Nanobody variants against ferrous iron transport protein A

The surface this nanobody covers on ferrous iron transport protein A from Bifidobacterium is made mostly of beta strands, with a short helical stretch alongside, and it mixes charged, polar and hydrophobic side chains. All the structures and binding effects here came from computation rather than measurement.

Target sequence: MALPRQIPSGARVVVRVIEGVDPADGRTKFRDFVGHVLAWDGRTLELSRDAAANGSRPQQRVSIDADTIATLKPVPERPRVRP

Starting nanobody sequence: EVQLVESGGGLVKPGGSLRLSCAASGFTFSDYAMAWFRQAPGKEREFVSAIFRLGITEYADSVKGRFTISRDNAKNSLYLQMNSLRAEDTAVYYCAADNKKSVYRWTPSTMDYWGQGTLVTVSS

Co-folded model of the target and the binder:
Amino acid sequence: MALPRQIPSGARVVVRVIEGVDPADGRTKFRDFVGHVLAWDGRTLELSRDAAANGSRPQQRVSIDADTIATLKPVPERPRVRP
Amino acid sequence: EVQLVESGGGLVKPGGSLRLSCAASGFTFSDYAMAWFRQAPGKEREFVSAIFRLGITEYADSVKGRFTISRDNAKNSLYLQMNSLRAEDTAVYYCAADNKKSVYRWTPSTMDYWGQGTLVTVSS
């Protein structure tokens, strides 16, 4: 699937990354990153990965090579509490 | 063939400043995420700061607001500006490089290349 030429800075996305192939069974291993785009130059995606909702992992910054991206999709912002 | 050479370490009083440099050769510098680590005597090597390929930065909580990482891809150089130095910043500082396709963890085991280190001593 072709990746977009432009992704707006600040867009919230889910990115599924290929991490390798399990040698025992030949299945592809994936990792998902959800967060806000910091930079995209068509080759490298830099992302502010959301903190885990359960608090197990803080917000972290991630750099991902485009050629390892299996899917990239926009996702809604988390709901906010309104006054 | 790959070389990372740190410089700029020395003795400085608390509250002082130092600027560390790391000269890189033997690889395409712009393709790598770069990091500084440090190791105090008797302690494990710990993450200090990182700068990604497109210039996004990361800092350990203990150095946020005092240290600034930067890179100059044209000069194959990585820098660490250290301000408001404290005794607990005393350590050997190491330049490190990571060329993995996905970079989101900063541990010694995830780095591909290391410099030999430069000593920073903060003492009154």

Numbering is sequential along each chain and follows no antibody scheme. Each design was made from the best one so far, the reference, and compared with it.

The first design put glycine in place of Phe52 in CDR2 and leucine in place of Tyr104 in CDR3. Phe52 had rested against target Glu46, Arg61, Val62 and Ser63. Tyr104 had touched target Phe33 and Val62 and hydrogen bonded with Glu19, Arg31 and Gln60. Judged against the reference, the pair diminished predicted binding. No reliable pose emerged, and neither lost ring could be blamed alone.

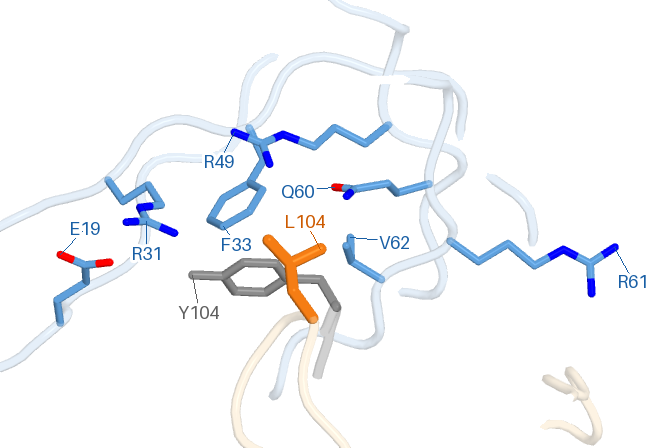
Leucine (orange) in place of Tyr104 (gray), with target residues including Glu19, Arg31 and Phe33 in blue. Dashes in these pictures mark polar contacts in a single prediction; a bond that most other predictions lack is treated as absent in the text.

Next came lysine alone in place of Tyr104, the ring beside target Arg31 and Phe33. All told, this variant was predicted to bind more weakly. Its placement was uncertain, but a flexible, charged chain may cover that patch less well than a ring.

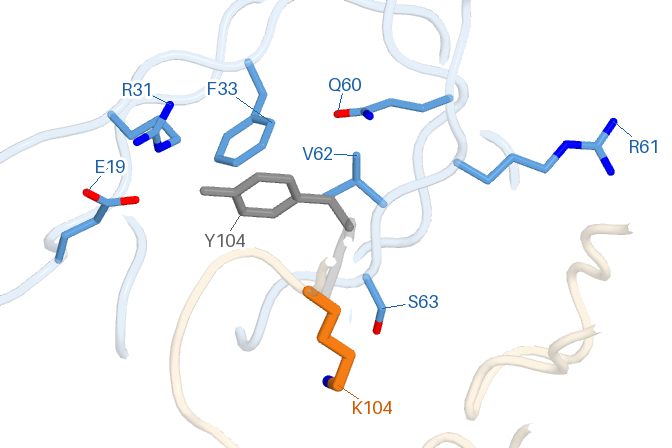
Lysine in place of Tyr104, overlaid on the reference pose near target Glu19, Arg31 and Phe33.

Isoleucine in place of Ser102 changed a CDR3 residue that only grazed target Val17, Ser63, Ile64 and Thr68. In terms of predicted binding, this was an improvement, and it became the reference. Ile102 settled against target Val17, Phe33 and Thr68, probably burying hydrophobic surface that serine left open. Elsewhere, binder Ile56 gained a backbone hydrogen bond to target Glu46, and Tyr104 stopped packing against target Arg31.

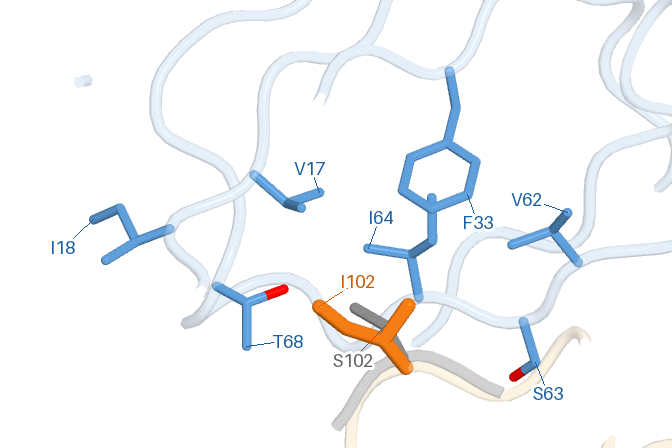
Isoleucine in place of Ser102, near target Val17, Phe33 and Thr68.

Asparagine went in place of Arg53, a CDR2 residue with a salt bridge to target Asp65 and a backbone hydrogen bond to Glu46. The prediction marked this swap as strongly affinity-reducing. There was no dependable pose to inspect, though a short, neutral side chain could not have kept the salt bridge.

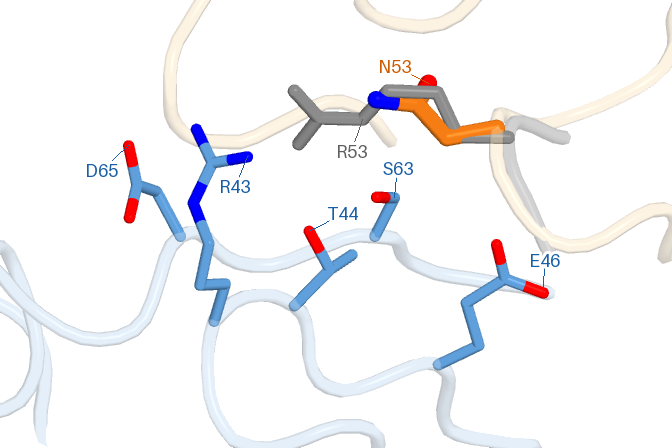
Asparagine in place of Arg53, near target Thr44, Glu46 and Asp65.

Another design combined lysine in place of Arg53, the partner of target Asp65, with isoleucine in place of Val103, whose CDR3 backbone paired with that of target Ser63. What this did to modelled binding was improve it, and both swaps were carried forward. Lys53 kept arginine's bonds and also leaned on target Thr44, while Ile103 kept the backbone pairing. Either swap, or both, could have supplied the gain.

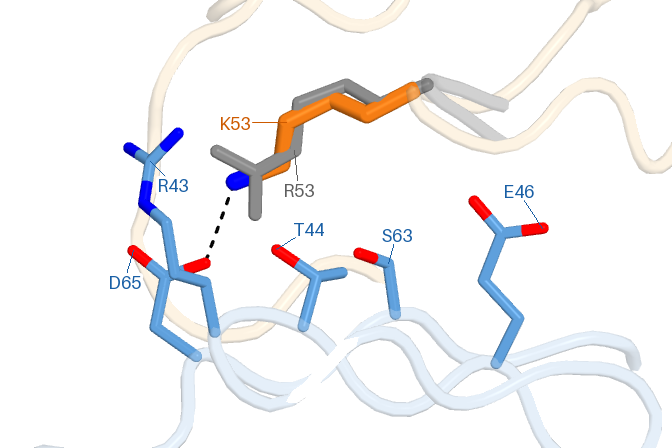
Lysine in place of Arg53, near target Thr44, Glu46 and Asp65.

Serine in place of Glu58 in CDR2 came with histidine in place of Lys101 in CDR3. Glu58 had touched target Arg61, while Lys101 had lain along target Asp65, Asp67 and Thr68, forming a salt bridge with Asp67. Against the reference, the pair greatly diminished predicted binding. Ser58 made no lasting contact. His101 kept a backbone pairing with target Asp65 and added a hydrogen bond there, but lost Asp67, and binder Ile102 slipped off target Thr68. Losses at both sites may have contributed.

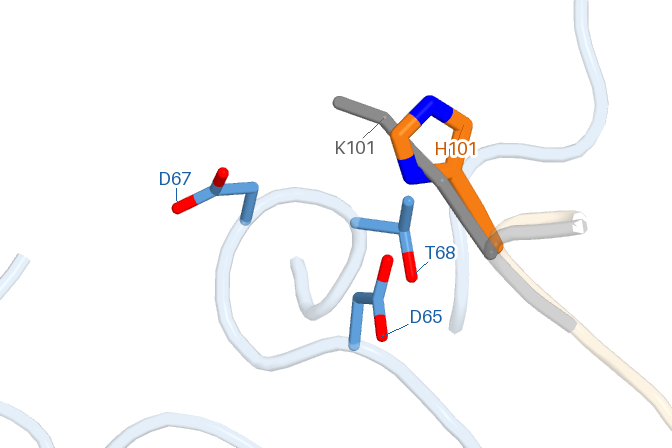
Histidine in place of Lys101, near target Asp65, Asp67 and Thr68.

Histidine was then tried in place of Lys53, which contacted target Thr44, Glu46 and Asp65. Overall, the variant was expected to bind more weakly. His53 hydrogen bonded to target Thr44 but lost the Asp65 salt bridge and the backbone bond to Glu46. As with asparagine, the likely shortfall was in reach and positive charge.

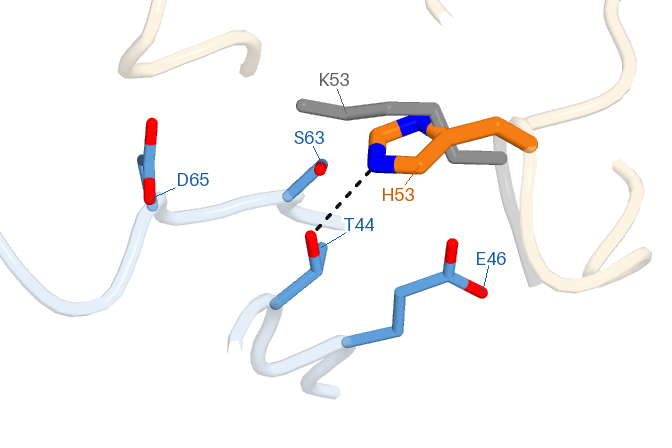
Histidine in place of Lys53, near target Thr44, Glu46 and Asp65.

Tyrosine in place of Leu54 altered a CDR2 residue nestled among target Ala39, Trp40, Asp41, Thr44 and Glu46. For computed binding, this was a large step backward. Tyr54 hydrogen bonded to target Asp41 but left Ala39 and Trp40, and binder positions 53, 54 and 56 all lost their backbone bonds to target Glu46. The larger side chain probably pushed the loop out of position.

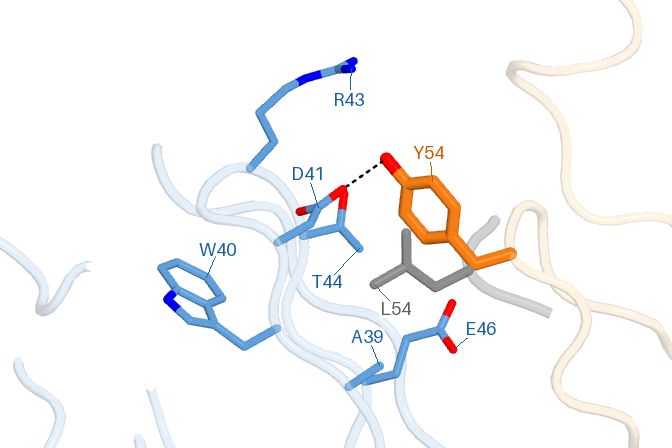
Tyrosine in place of Leu54, near target Ala39, Trp40, Asp41 and Glu46.

Aspartate went in place of Phe52, the ring lying across target Glu46 and Arg61 through Ser63. The swap was computed to be sharply affinity-reducing. No trustworthy pose resulted, but it plausibly both removed packing surface and brought a negative charge close to target Glu46.

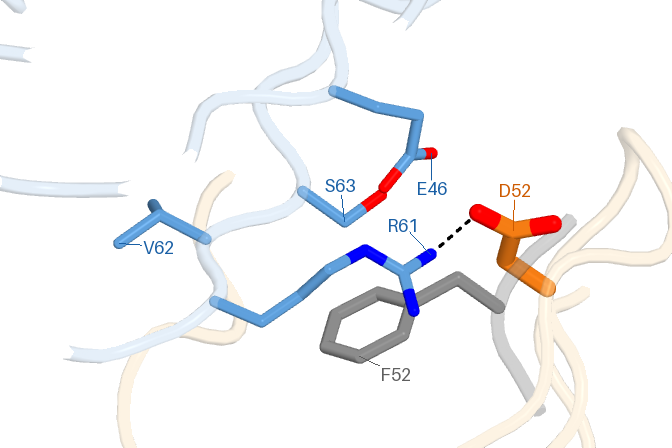
Aspartate in place of Phe52, near target Glu46, Arg61, Val62 and Ser63.

Arginine in place of Lys53 and histidine in place of Lys101 changed the residues bridging to target Asp65 and Asp67, respectively. Their effect on predicted binding was to reduce it. Arg53 kept its salt bridge and hydrogen bonded to target Ser63, though it no longer rested on Thr44. His101 again lacked the bridge to target Asp67, and Ile102 again lost target Thr68. That repetition cast suspicion on His101, although it was never tested alone.

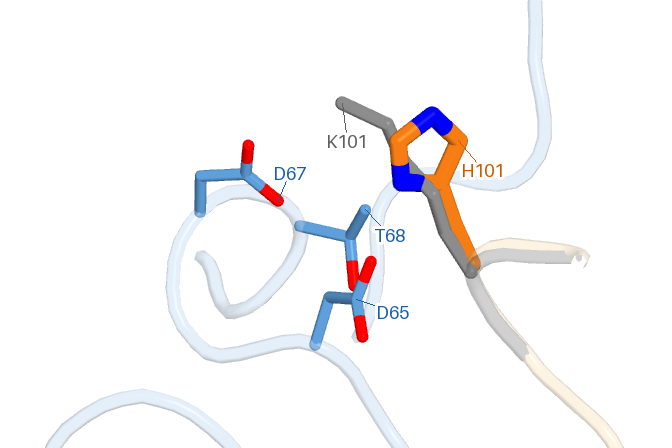
Histidine in place of Lys101, beside target Asp65, Asp67 and Thr68.

Valine in place of Ile103 was paired with arginine in place of Tyr104. Ile103 had bonded to the backbone of target Ser63, and Tyr104 had covered target Phe33, Gln60 and Val62. Compared with the reference, the pair conferred diminished binding in the model. Val103 kept the backbone bond, while Ile102 lost target Thr68. Arg104 formed a salt bridge with target Glu19 but sat near Arg31 and Arg49, whose repulsion may have outweighed it. The valine's share could not be separated.

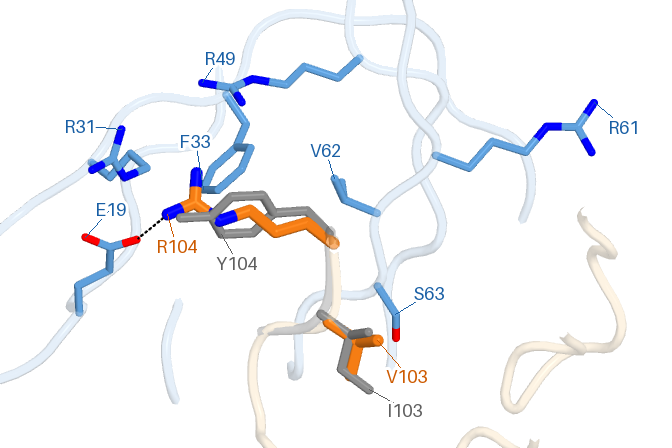
Arginine in place of Tyr104 and valine in place of Ile103, near target Glu19, Arg31, Arg49 and Ser63.

Leucine went in place of Ile56, which lay against target Leu38, Glu46 and Arg61 from CDR2. All told, the variant was predicted to bind about as well as the reference, which stayed unchanged. Leu56 kept the same neighbors and the backbone bond to target Glu46, so moving the branch point apparently mattered little.

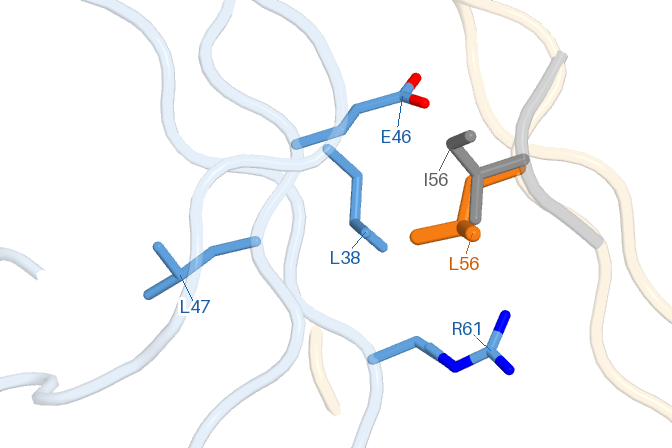
Leucine in place of Ile56, near target Leu38, Glu46 and Arg61.

Arginine in place of Leu54 and tryptophan in place of Ile56 changed two residues that both packed against target Glu46 and made backbone bonds to it. In predicted binding, this was a major step backward. Arg54 gained a salt bridge to target Asp41 but gave up most of leucine's packing, while Trp56 extended to target Ala39. As with Tyr54, the loop's backbone bonds to target Glu46 vanished, again suggesting too much bulk, though neither swap was isolated.

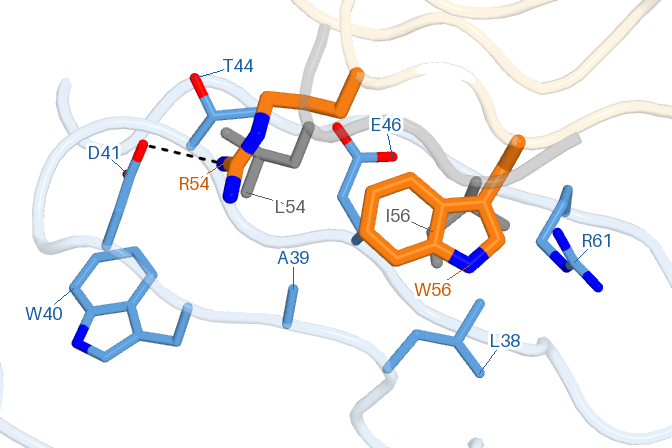
Arginine in place of Leu54 and tryptophan in place of Ile56, near target Leu38, Ala39, Asp41 and Glu46.

Threonine in place of Ile56 revisited the contact with target Leu38, Glu46 and Arg61. The prediction classed it as affinity-enhancing, and it joined the reference. Thr56 preserved those contacts and added a hydrogen bond to target Glu46. Threonine is branched like isoleucine, so it likely offered the carboxylate a hydroxyl at little cost in packing.

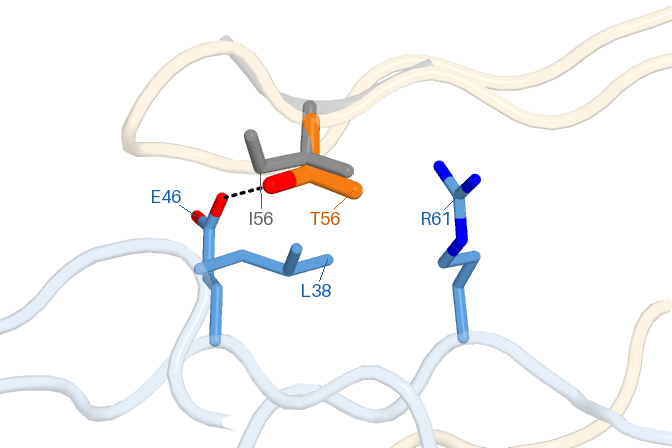
Threonine in place of Ile56, near target Leu38, Glu46 and Arg61.

Glycine in place of Phe52, this time alone, changed the residue spanning target Glu46, Arg61, Val62 and Ser63. What it did to computed binding was reduce it severely. Gly52 only brushed target Glu46 and Arg61, while Lys53 lost target Thr44 and Thr56 lost target Arg61. The ring seemed to support its neighbors as well as making its own contacts.

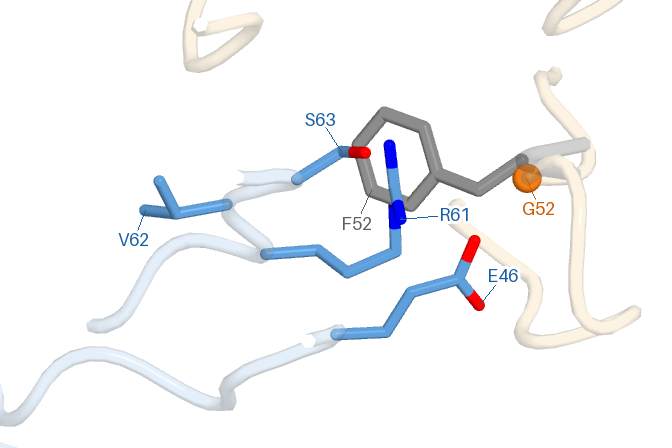
Glycine in place of Phe52, near target Glu46, Arg61, Val62 and Ser63.

Arginine went in place of Thr57, a CDR2 residue with a backbone hydrogen bond to target Arg61. Judged against the reference, it conferred no real change in predicted binding and was not kept. Arg57 merely skimmed target Arg61, suggesting that this position contributed little.

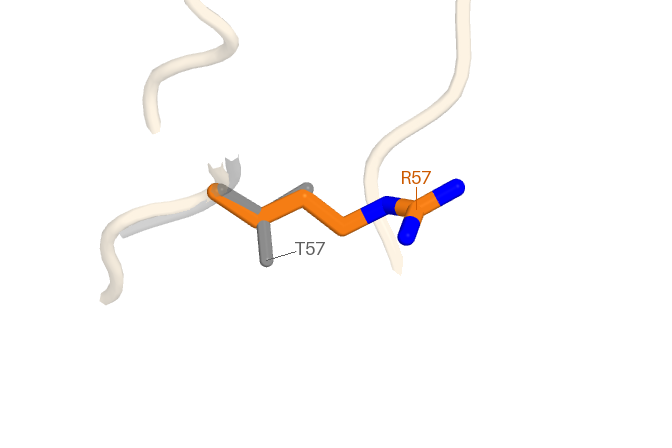
Arginine in place of Thr57, with no target residue near enough to be drawn.

Serine in place of Thr56 came with aspartate in place of Glu58. Both old residues had touched target Arg61, and Thr56 had also met Leu38 and Glu46. On balance, the variant was expected to bind no differently, so the reference stood. Ser56 lost target Leu38 and Arg61 but kept its hydrogen bonds to Glu46, while Asp58 still reached target Arg61. Those hydrogen bonds may have mattered more than the lost packing.

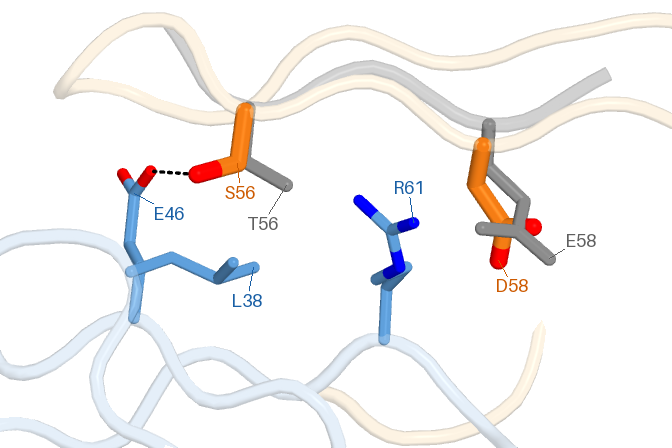
Serine in place of Thr56 and aspartate in place of Glu58, near target Leu38, Glu46 and Arg61.

Methionine in place of Phe52 and histidine in place of Tyr104 changed both rings that touched target Val62. In modelled binding, this was neither a gain nor a loss, and neither swap was retained. Met52 reproduced phenylalanine's contacts, and His104 stayed on target Val62, trading Phe33 and Gln60 for a hydrogen bond to Arg31. Although Lys53 lost target Thr44 and Ile102 lost target Thr68, the pair apparently filled the space adequately.

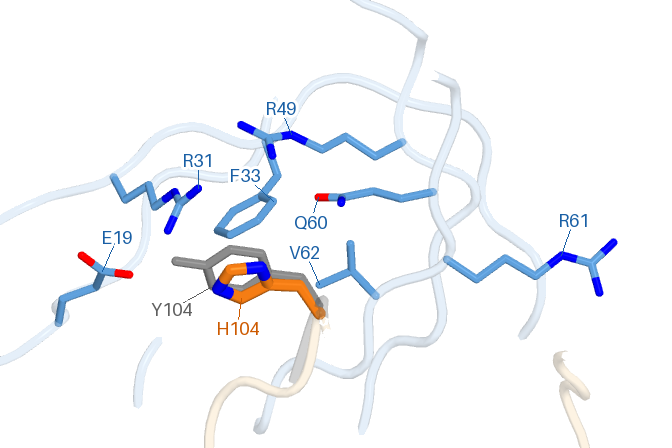
Histidine in place of Tyr104, near target Arg31, Phe33 and Val62.

Isoleucine went in place of Phe52, over target Glu46, Arg61, Val62 and Ser63. This swap was predicted to be affinity-reducing. Ile52 reached only target Glu46 and Ser63, and Lys53 lost target Thr44, though Ile103 gained packing against target Ser63. Isoleucine probably lacked the reach of phenylalanine or methionine.

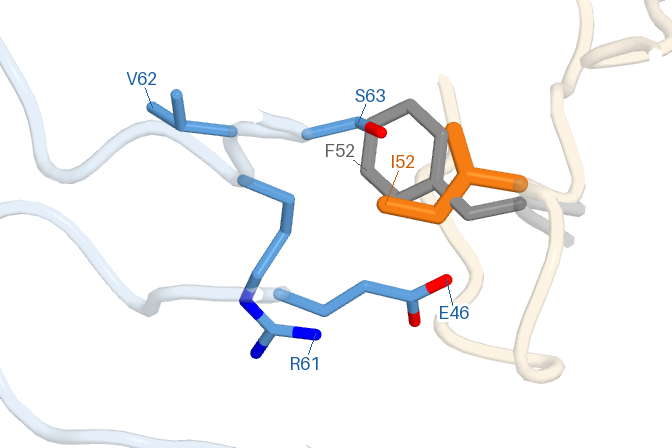
Isoleucine in place of Phe52, near target Glu46, Arg61, Val62 and Ser63.

The best design overall carried lysine in place of Arg53, threonine in place of Ile56, and isoleucine in place of both Ser102 and Val103. It was predicted to bind far better than the starting nanobody, and its interface was modelled with confidence.

Its sequence: EVQLVESGGGLVKPGGSLRLSCAASGFTFSDYAMAWFRQAPGKEREFVSAIFKLGTTEYADSVKGRFTISRDNAKNSLYLQMNSLRAEDTAVYYCAADNKKIIYRWTPSTMDYWGQGTLVTVSS

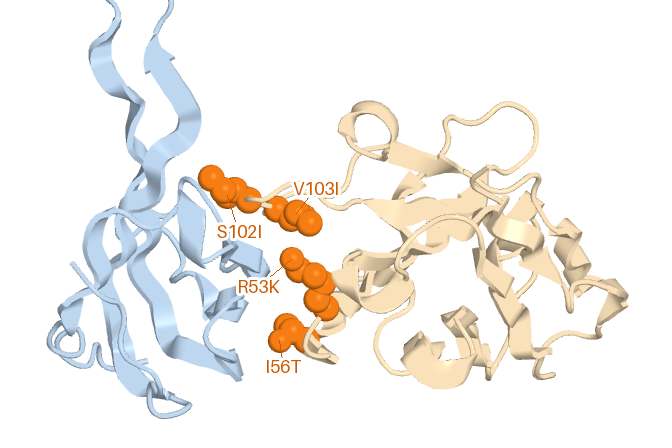
The whole complex, with the target pale blue, the nanobody pale orange and the side chains that differ from the start as orange spheres.

In CDR2, the predictions favored a loop fitted closely around target Glu46. Position 52 called for a hydrophobic side chain long enough to reach target Arg61 and Val62, meaning phenylalanine or perhaps methionine. Position 53 suited a long, positive residue facing target Asp65, position 54 did best with leucine, and position 56 with a small hydroxyl-bearing side chain. Position 57 appeared more forgiving.

In CDR3, they favored lysine at 101 for target Asp67, isoleucine at 102 for target Val17 and Phe33, backbone pairing from 101 and 103, and a polar aromatic ring at 104, though the evidence for 101 and 103 came only from paired swaps. The changes to avoid were short or acidic residues at 52, shorter neutral ones at 53, lysine or arginine at 104, and bulky ones at 54, where a new bond to target Asp41 came with the loss of the loop's backbone bonds to target Glu46.